The target is a protein from Bacillota that contains a dinitrogenase iron-molybdenum cofactor biosynthesis domain. Its site combines one face of a helix with neighboring strands and loops.

Target sequence: MRVAIPTKNNRIDPQYSRAAEFTIYEIEIELVKKKEVVPLGKTAIADFLTEQDINAVICGNIRSSARNILRAKRIELTYGVLGEVDDVMIRYLSGERLGDIDENAYWKAGREGE

The starting binder is a nanobody: EVQLVESGGGLVQPGRSLTLSCAASGFTVSSYLMGWYRQAPGKQRELVAAILQEFITYADSVKGRFTISRDNAKNSIYLQMNSLRPEDTALYYCARATFPGPGQTEVVWGQGTQVTVSS

Computed backbone of the complex, before any changes:
């Protein structure tokens, strides 16, 4: 499973659409297998997430148009989250309910079986 | 069988220290997300501190006062609690989390150890 967090200085970038880089965690059931910070470059965020095989996004503020794009791509979205990316990742893995702007939305699991 | 046994709780005065211990059996603590949670009366259970591999996080309310640690040789985790306050009064739980996928986190809980901070 690959989880992407828009990042600025090891913290969640508060504005999803302004992110210049993403921290990507590759997670294997119990462990973080790999962590890397990947610059966006000039690629549109939605295309970047697809190119990076992202299954889930954890972010701060995100407009409804961008949320709809992620839903259409079957990318799980947790939004309204702030803080250090490693702290957020551990809380996410612990099953803590994250976010403070509206109900978090979990999309159906897997890109197949819909 | 997977078991978590907490110890070290008690009644202490504000400003004092306690160390909580959690002995694990049936699995290796270094291979999982391990954490300390607490639940005060009438409150929801909250994360206090967690450790996964080299990653450590704390609740804001305890940062700088509490320290989580792991001893792989004893298959145990600890919570060093310094500068205790009345608002730290709670039932403290050791936990192991596994993450099969989003919204699918499974948690094994210990029975808890009571910490009471009171004049």
């Amino acid at each position: 499973m690959r989880v992407a967090i828009p990042t600025k200085n090891n913290r969640i970038d508060p504005q999803y659409s302004r992110a210049a880089e993403f921290t990507i965690y590759e997670i294997e059931i119990e462990l973080v297998k790999k962590k890397e910070v990947v610059p966006l470059g000039k690629t549109a965020i939605a295309d970047f997430l697809t190119e990076q095989d992202i299954n889930a996004v954890i972010c701060g503020n995100i407009r409804s148009s961008a949320r709809n794009i992620l839903r259409a791509k079957r990318i799980e979205l947790t939004y309204g989250v702030l803080g250090e990316v490693d702290d957020v990742m551990i809380r996410y893995l612990s099953g803590e309910r994250l976010g403070d702007i509206d109900e978090n939305a979990y999309w159906k699991a897997g890109r197949e079986g819909e | 069988e997977v078991q978590l046994v907490e110890s070290g709780g008690g009644l202490v005065q504000p400003g004092r220290s306690l160390t909580l211990s959690c002995a694990a059996s049936g699995f290796t603590v270094s291979s999982y997300l391990m954490g300390w949670y607490r639940q005060a009366p009438g409150k929801q259970r909250e994360l206090v501190a967690a450790i996964l591999q080299e990653f450590i996080t704390y609740a804001d309310s305890v940062k700088g006062r509490f320290t989580i640690s792991r001893d792989n040789a004893k298959n145990s985790i600890y919570l060093q609690m310094n500068s205790l306050r009345p608002e730290d009064t709670a039932l403290y739980y050791c936990a192991r989390a596994t993450f099969p996928g989003p919204g699918q986190t499974e948690v094994v809980w210990g029975q808890g150890t009571q910490v009471t901070v009171s004049s």

All structures here are computed, and every effect on binding is an estimate that no experiment has checked. Numbering runs sequentially along each chain and follows no antibody scheme.

The target's helix presents D86, D87 and I90 through S94, with E30, L31, V32 and M1 nearby. On the binder, positions 30 to 33 lie in CDR1, 52 to 58 in CDR2, and 97 to 105 in CDR3. Each step makes substitutions in the incumbent, the best design so far.

## Step 1: Positions 52, 98 and 102

Binder L52 rests on target I90, T98 on E30, and P102 on M1 and E76. What follows from L to I at position 52, T to D at 98 and P to V at 102?

Prediction: The modelled interaction gets much weaker, and the starting design stays. I52 shifts to target L31, while V102 keeps proline's partners. D98 puts a negative charge beside target E30, so repulsion probably contributes.

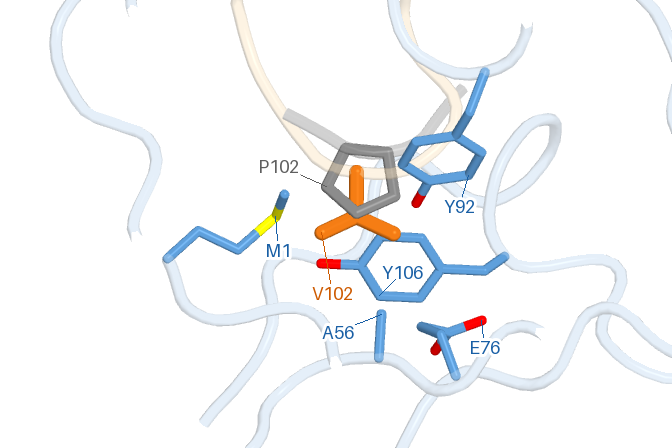
P to V at position 102 near target M1, E76 and Y92, with the old side chain gray, the new orange and target residues blue. These views use one predicted model apiece and draw its polar contacts as dashes; some don't hold up in repeat predictions, and the text doesn't count them.

## Step 2: Positions 52 and 99

Binder F99 lies against target M1, Y92 and L93 and forms a backbone hydrogen bond with I29. What if F to I at position 99 joins L to Y at 52, beside target I90?

Prediction: Binding is expected to fall sharply. The nanobody finds no reliable placement, so no contacts can explain the loss.

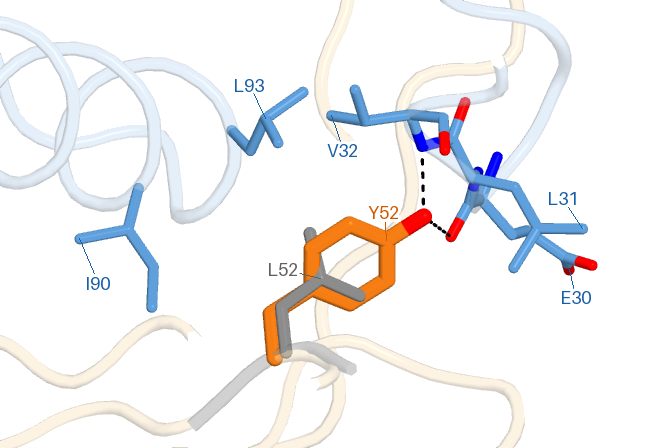
L to Y at position 52, with target L31, V32 and I90.

## Step 3: Positions 53 and 55

Binder Q53 touches target L31 and hydrogen-bonds to the V32 backbone, while F55 covers V32, D86 and I90. How do Q to M at position 53 and F to G at 55 fare?

Prediction: The pair is predicted to be severely damaging, and the binding geometry is uncertain. Losing both a polar amide and an aromatic ring may unseat CDR2.

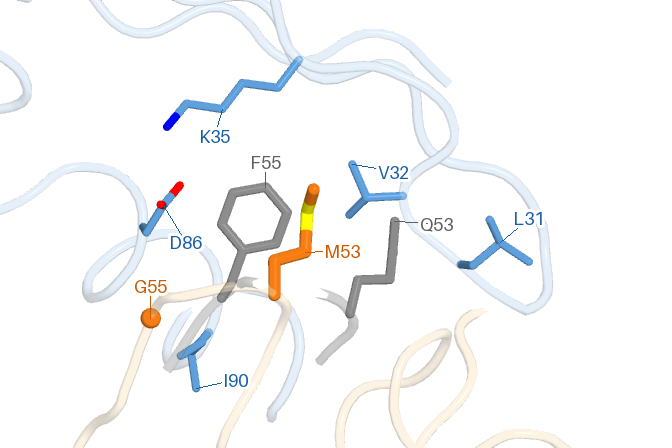
Q to M at position 53 and F to G at 55, with target V32, D86 and I90.

## Step 4: Positions 55, 99 and 102

Binder F55 meets the target's helix, and F99 and P102 share target M1. What about F to Y at position 55, F to L at 99 and P to V at 102?

Prediction: This design scores below the incumbent. Y55 keeps its partners and V102 adds target N55, but L99 loses L93, as does the hydrogen bond from binder T105. A looser hold there may outweigh new framework contacts.

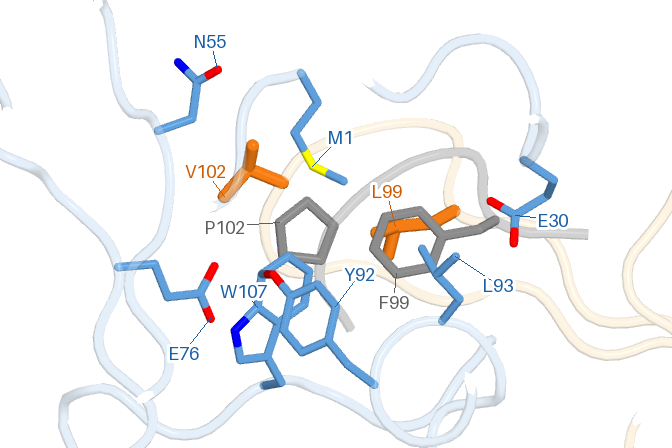
F to L at position 99 and P to V at 102, with target M1, E76 and Y92.

## Step 5: Positions 33, 52 and 98

Binder L33 contacts target I90, L93 and S94; L52 also meets I90, and T98 meets E30. What comes of L to N at position 33, L to H at 52 and T to K at 98?

Prediction: The nanobody is far less likely to bind, by the model, and has no dependable orientation. Making both leucines polar may strip too much cover from I90, although no substitution is isolated.

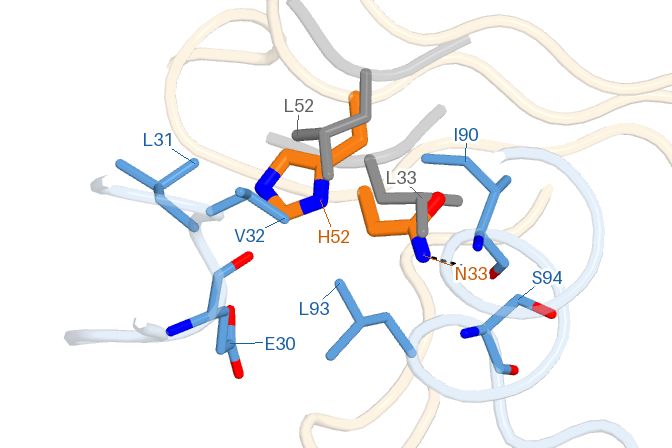
L to N at position 33 and L to H at 52, with target I90, L93 and S94.

## Step 6: Positions 55 and 99

The binder's rings at 55 and 99 sit by target I90 and Y92, respectively. What happens with F to W at position 55 and F to L at 99?

Prediction: Predicted binding is reduced. Both positions retain their partners, and W55 adds a hydrogen bond to target D86. The cost may lie elsewhere, since binder L47 leaves target R91 and T105 loses its bond to L93.

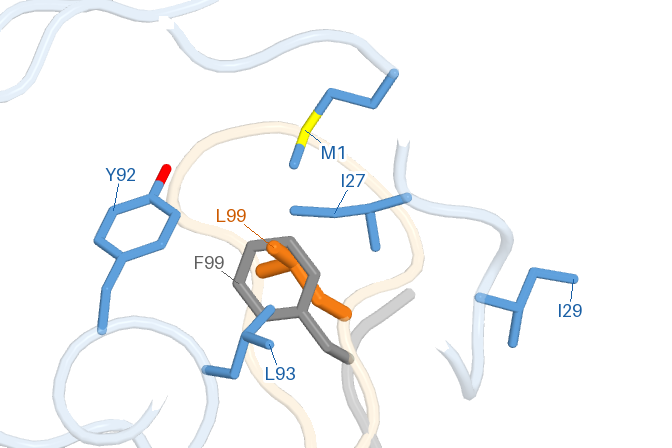
F to L at position 99, with target M1, Y92 and L93.

## Step 7: Positions 52 and 57

Binder T57 hydrogen-bonds to target D87 and, like L52, touches I90. Where do L to F at position 52 and T to N at 57 lead?

Prediction: The variant scores far below the incumbent, with no trustworthy docking. Altered packing around I90 is a possible cause.

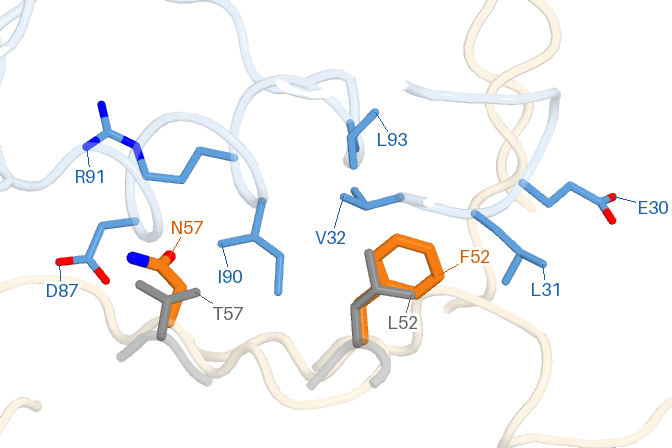
L to F at position 52 and T to N at 57, with target D87, I90 and R91.

## Step 8: Positions 97 and 98

Binder A97 only grazes target L93 and S94, and T98 rests on E30. What do A to H at position 97 and T to K at 98 do?

Prediction: The modelled interaction gets stronger, and this becomes the incumbent. H97 settles against target S94, K98 lies along E30, and binder F55 gains target K35. Fuller packing and complementary charge plausibly help, though no salt bridge appears.

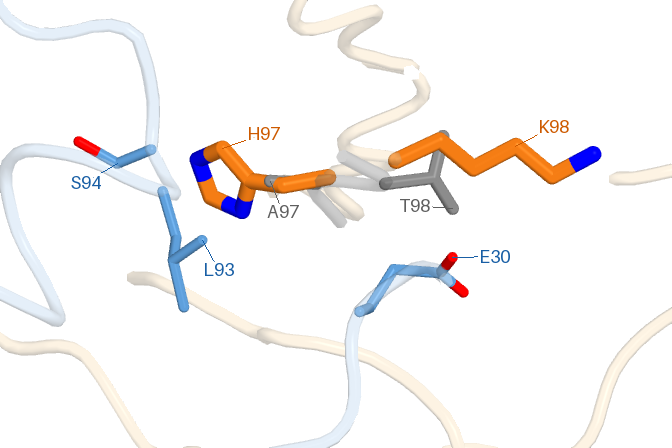
A to H at position 97 and T to K at 98, with target E30, L93 and S94.

## Step 9: Positions 97 and 105

Binder H97 and T105 both touch target S94, and T105 hydrogen-bonds to the L93 backbone. How does the interface take H to K at position 97 and T to F at 105?

Prediction: Predicted binding is greatly reduced. K97 bonds to the target's S94 backbone, but F105, lacking a hydroxyl, can only lean on L93 through G95. Trading threonine's bond for bulk may be costly.

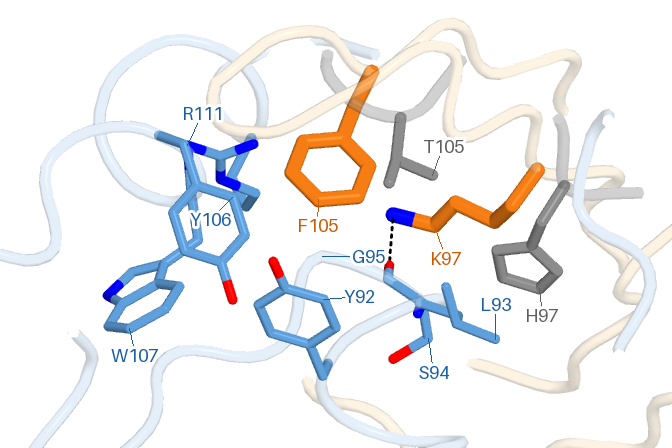
H to K at position 97 and T to F at 105, with target L93, S94 and G95.

## Step 10: Positions 52 and 99

Binder L52 still touches target I90, and F99 covers M1, Y92 and L93. What results from L to I at position 52 and F to L at 99?

Prediction: The design scores far below the incumbent and cannot be placed reliably. Both substitutions preserve hydrophobicity, which suggests that shape matters too.

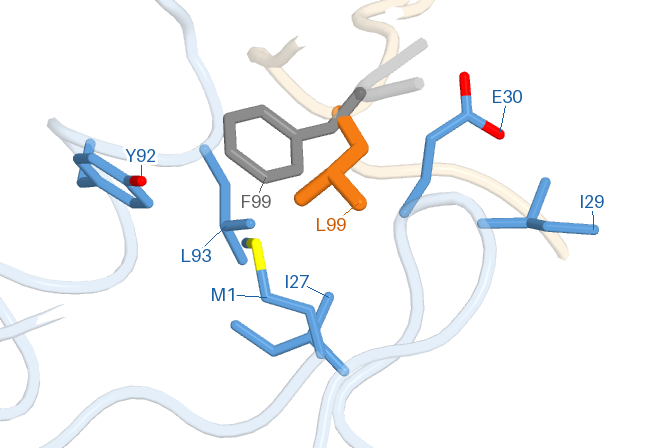
F to L at position 99, with target M1, I29, Y92 and L93.

## Step 11: Positions 52 and 53

Binder Q53 bonds to the target's V32 backbone, next to L52 on I90. How about L to I at position 52 with Q to M at 53?

Prediction: Binding becomes much less likely, by the model, and no clear arrangement emerges. Methionine cannot reproduce the amide's hydrogen bonding, which may be part of the reason.

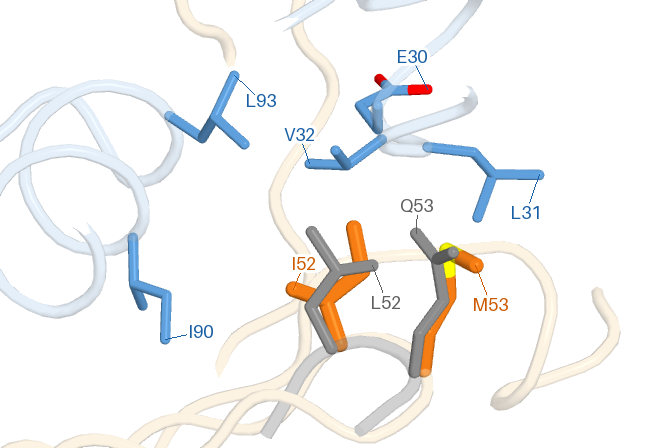
L to I at position 52 and Q to M at 53, with target L31, V32 and I90.

## Step 12: Positions 31 and 53

Binder S31 brushes target E30 and L31, while Q53 holds L31 and V32. What is the effect of S to R at position 31 and Q to V at 53?

Prediction: Together they are predicted to be highly damaging. R31 forms a salt bridge with target E30, but V53 has no lasting contact, and binder L33 and L52 leave I90. One ion pair apparently cannot repay those losses.

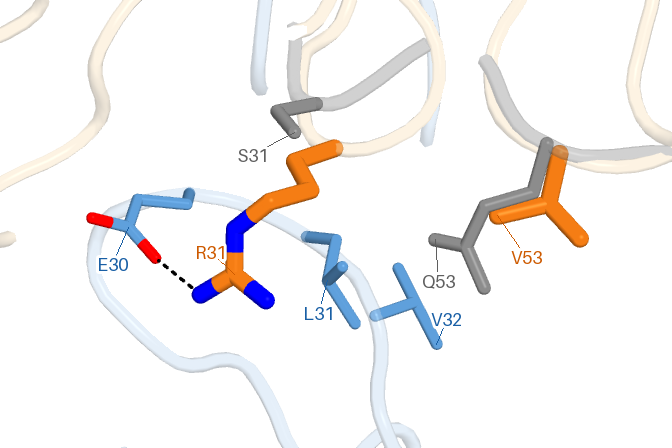
S to R at position 31 and Q to V at 53, with target E30, L31 and V32.

## Step 13: Positions 53 and 55

Binder Q53 and F55 share target V32, and also reach L31 and K35, respectively. What follows Q to N at position 53 and F to Y at 55?

Prediction: The modelled interaction gets weaker. N53 keeps the backbone bond but loses the packing against L31 and V32, and Y55 misses K35. Asparagine may be too short to do both of glutamine's jobs.

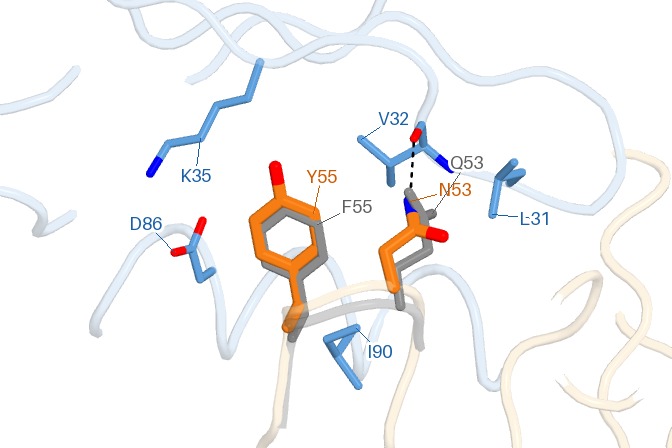
Q to N at position 53 and F to Y at 55, with target L31, V32 and K35.

## Step 14: Positions 97 and 99

Binder H97 sits on target S94, and F99 on M1, Y92 and L93. How do H to F at position 97 and F to Y at 99 compare?

Prediction: They score below the incumbent. Both rings keep their partners and Y99 adds a hydrogen bond to target Y92, while binder L52 loses I90. The contacts offer no clear explanation.

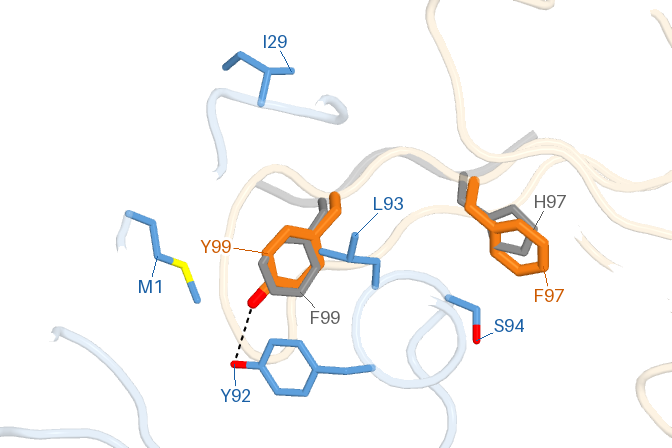
H to F at position 97 and F to Y at 99, with target M1, Y92 and S94.

## Step 15: Positions 30, 52 and 99

Binder S30 skims target L31, L52 meets I90, and F99 covers the M1 patch. What if we take S to F at position 30, L to F at 52 and F to H at 99?

Prediction: Predicted binding drops steeply, leaving the complex poorly defined. The result resembles earlier losses involving 52 and 99, but the three effects cannot be separated.

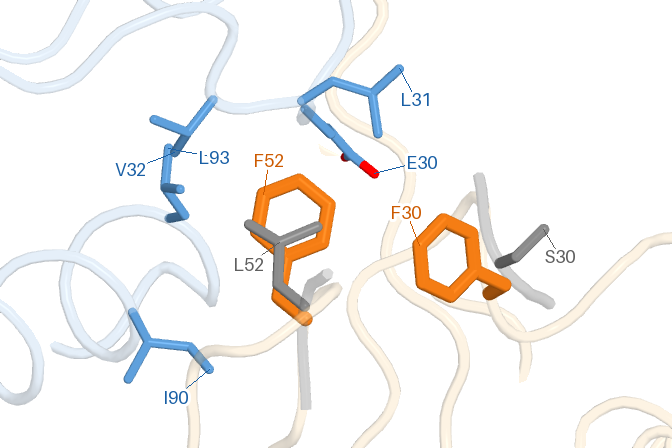
S to F at position 30 and L to F at 52, with target E30, L31 and I90.

## Step 16: Positions 33 and 57

Binder L33 lies on target I90 and L93, and T57 bonds to D87. What comes of L to N at position 33 and T to Y at 57?

Prediction: The pair is predicted to be advantageous and is carried forward. N33 hydrogen-bonds to target S94, while Y57 gives up the D87 bond and spreads across D87, I90 and R91. A broad ring and a polar partner for serine may suit this helix. N33 also appeared in step 5, so its companions evidently matter.

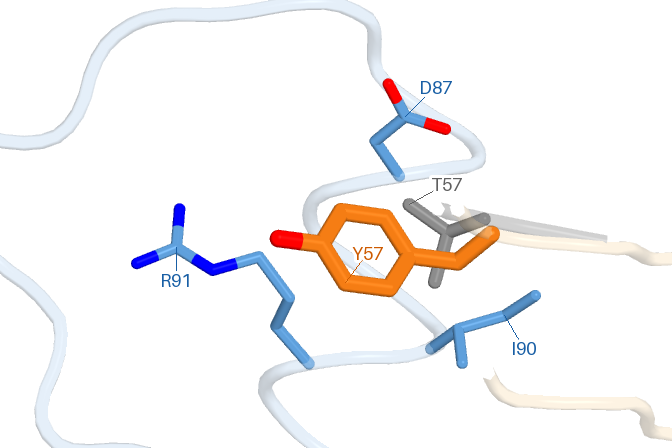
T to Y at position 57, with target D87, I90 and R91.

## Step 17: Positions 31, 55 and 100

Binder S31 scarcely reaches target E30 and L31, F55 touches V32 and D86, and P100 has no consistent partner. What about S to D at position 31, F to Y at 55 and P to R at 100?

Prediction: Predicted binding is improved, and all three are kept. D31 stays peripheral, Y55 adds target I90, and R100 forms a salt bridge with E30. That bridge is a plausible contributor, though it is never tested alone.

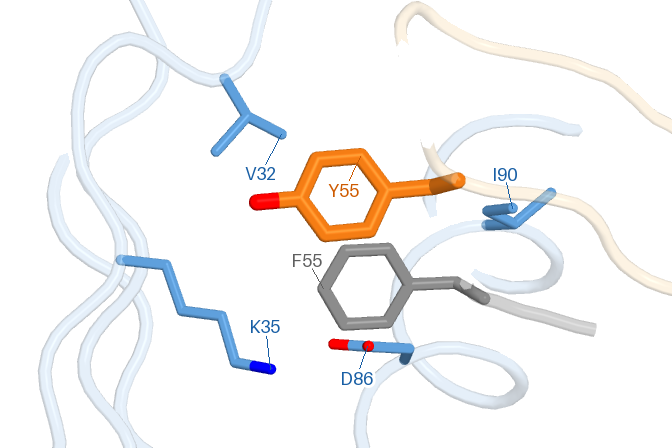
F to Y at position 55, with target V32, D86 and I90.

## What the predictions favor

The best design combines steps 8, 16 and 17 and scores far above the start, with a confidently modelled interface: EVQLVESGGGLVQPGRSLTLSCAASGFTVSDYNMGWYRQAPGKQRELVAAILQEYIYYADSVKGRFTISRDNAKNSIYLQMNSLRPEDTALYYCARHKFRGPGQTEVVWGQGTQVTVSS

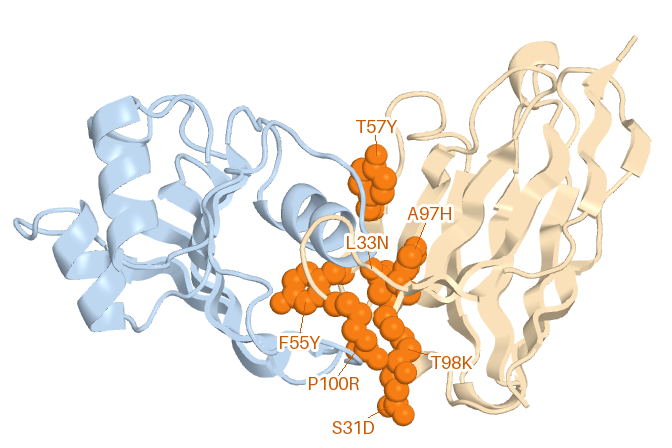
The final complex, with the target pale blue, the binder pale orange and side chains that differ from the start as orange spheres.

The predictions favor positive side chains at binder positions 98 and 100, facing target E30. Along the target's helix they favor aromatic rings at 55 and 57 over I90, with polar N33 and H97 beside S94. These gains come in groups, so credit is shared.

They also favor keeping binder Q53 and T105, which hydrogen-bond to the target's backbone, and F99 on target M1, Y92 and L93. Every design replacing binder L52 scores far lower, although each carries other substitutions and L52 is not among the main final contacts. By the model, the things to avoid are an acid at 98, a reshaped side chain at 52 or 99, and a new polar bond bought at the expense of packing around target V32 and I90.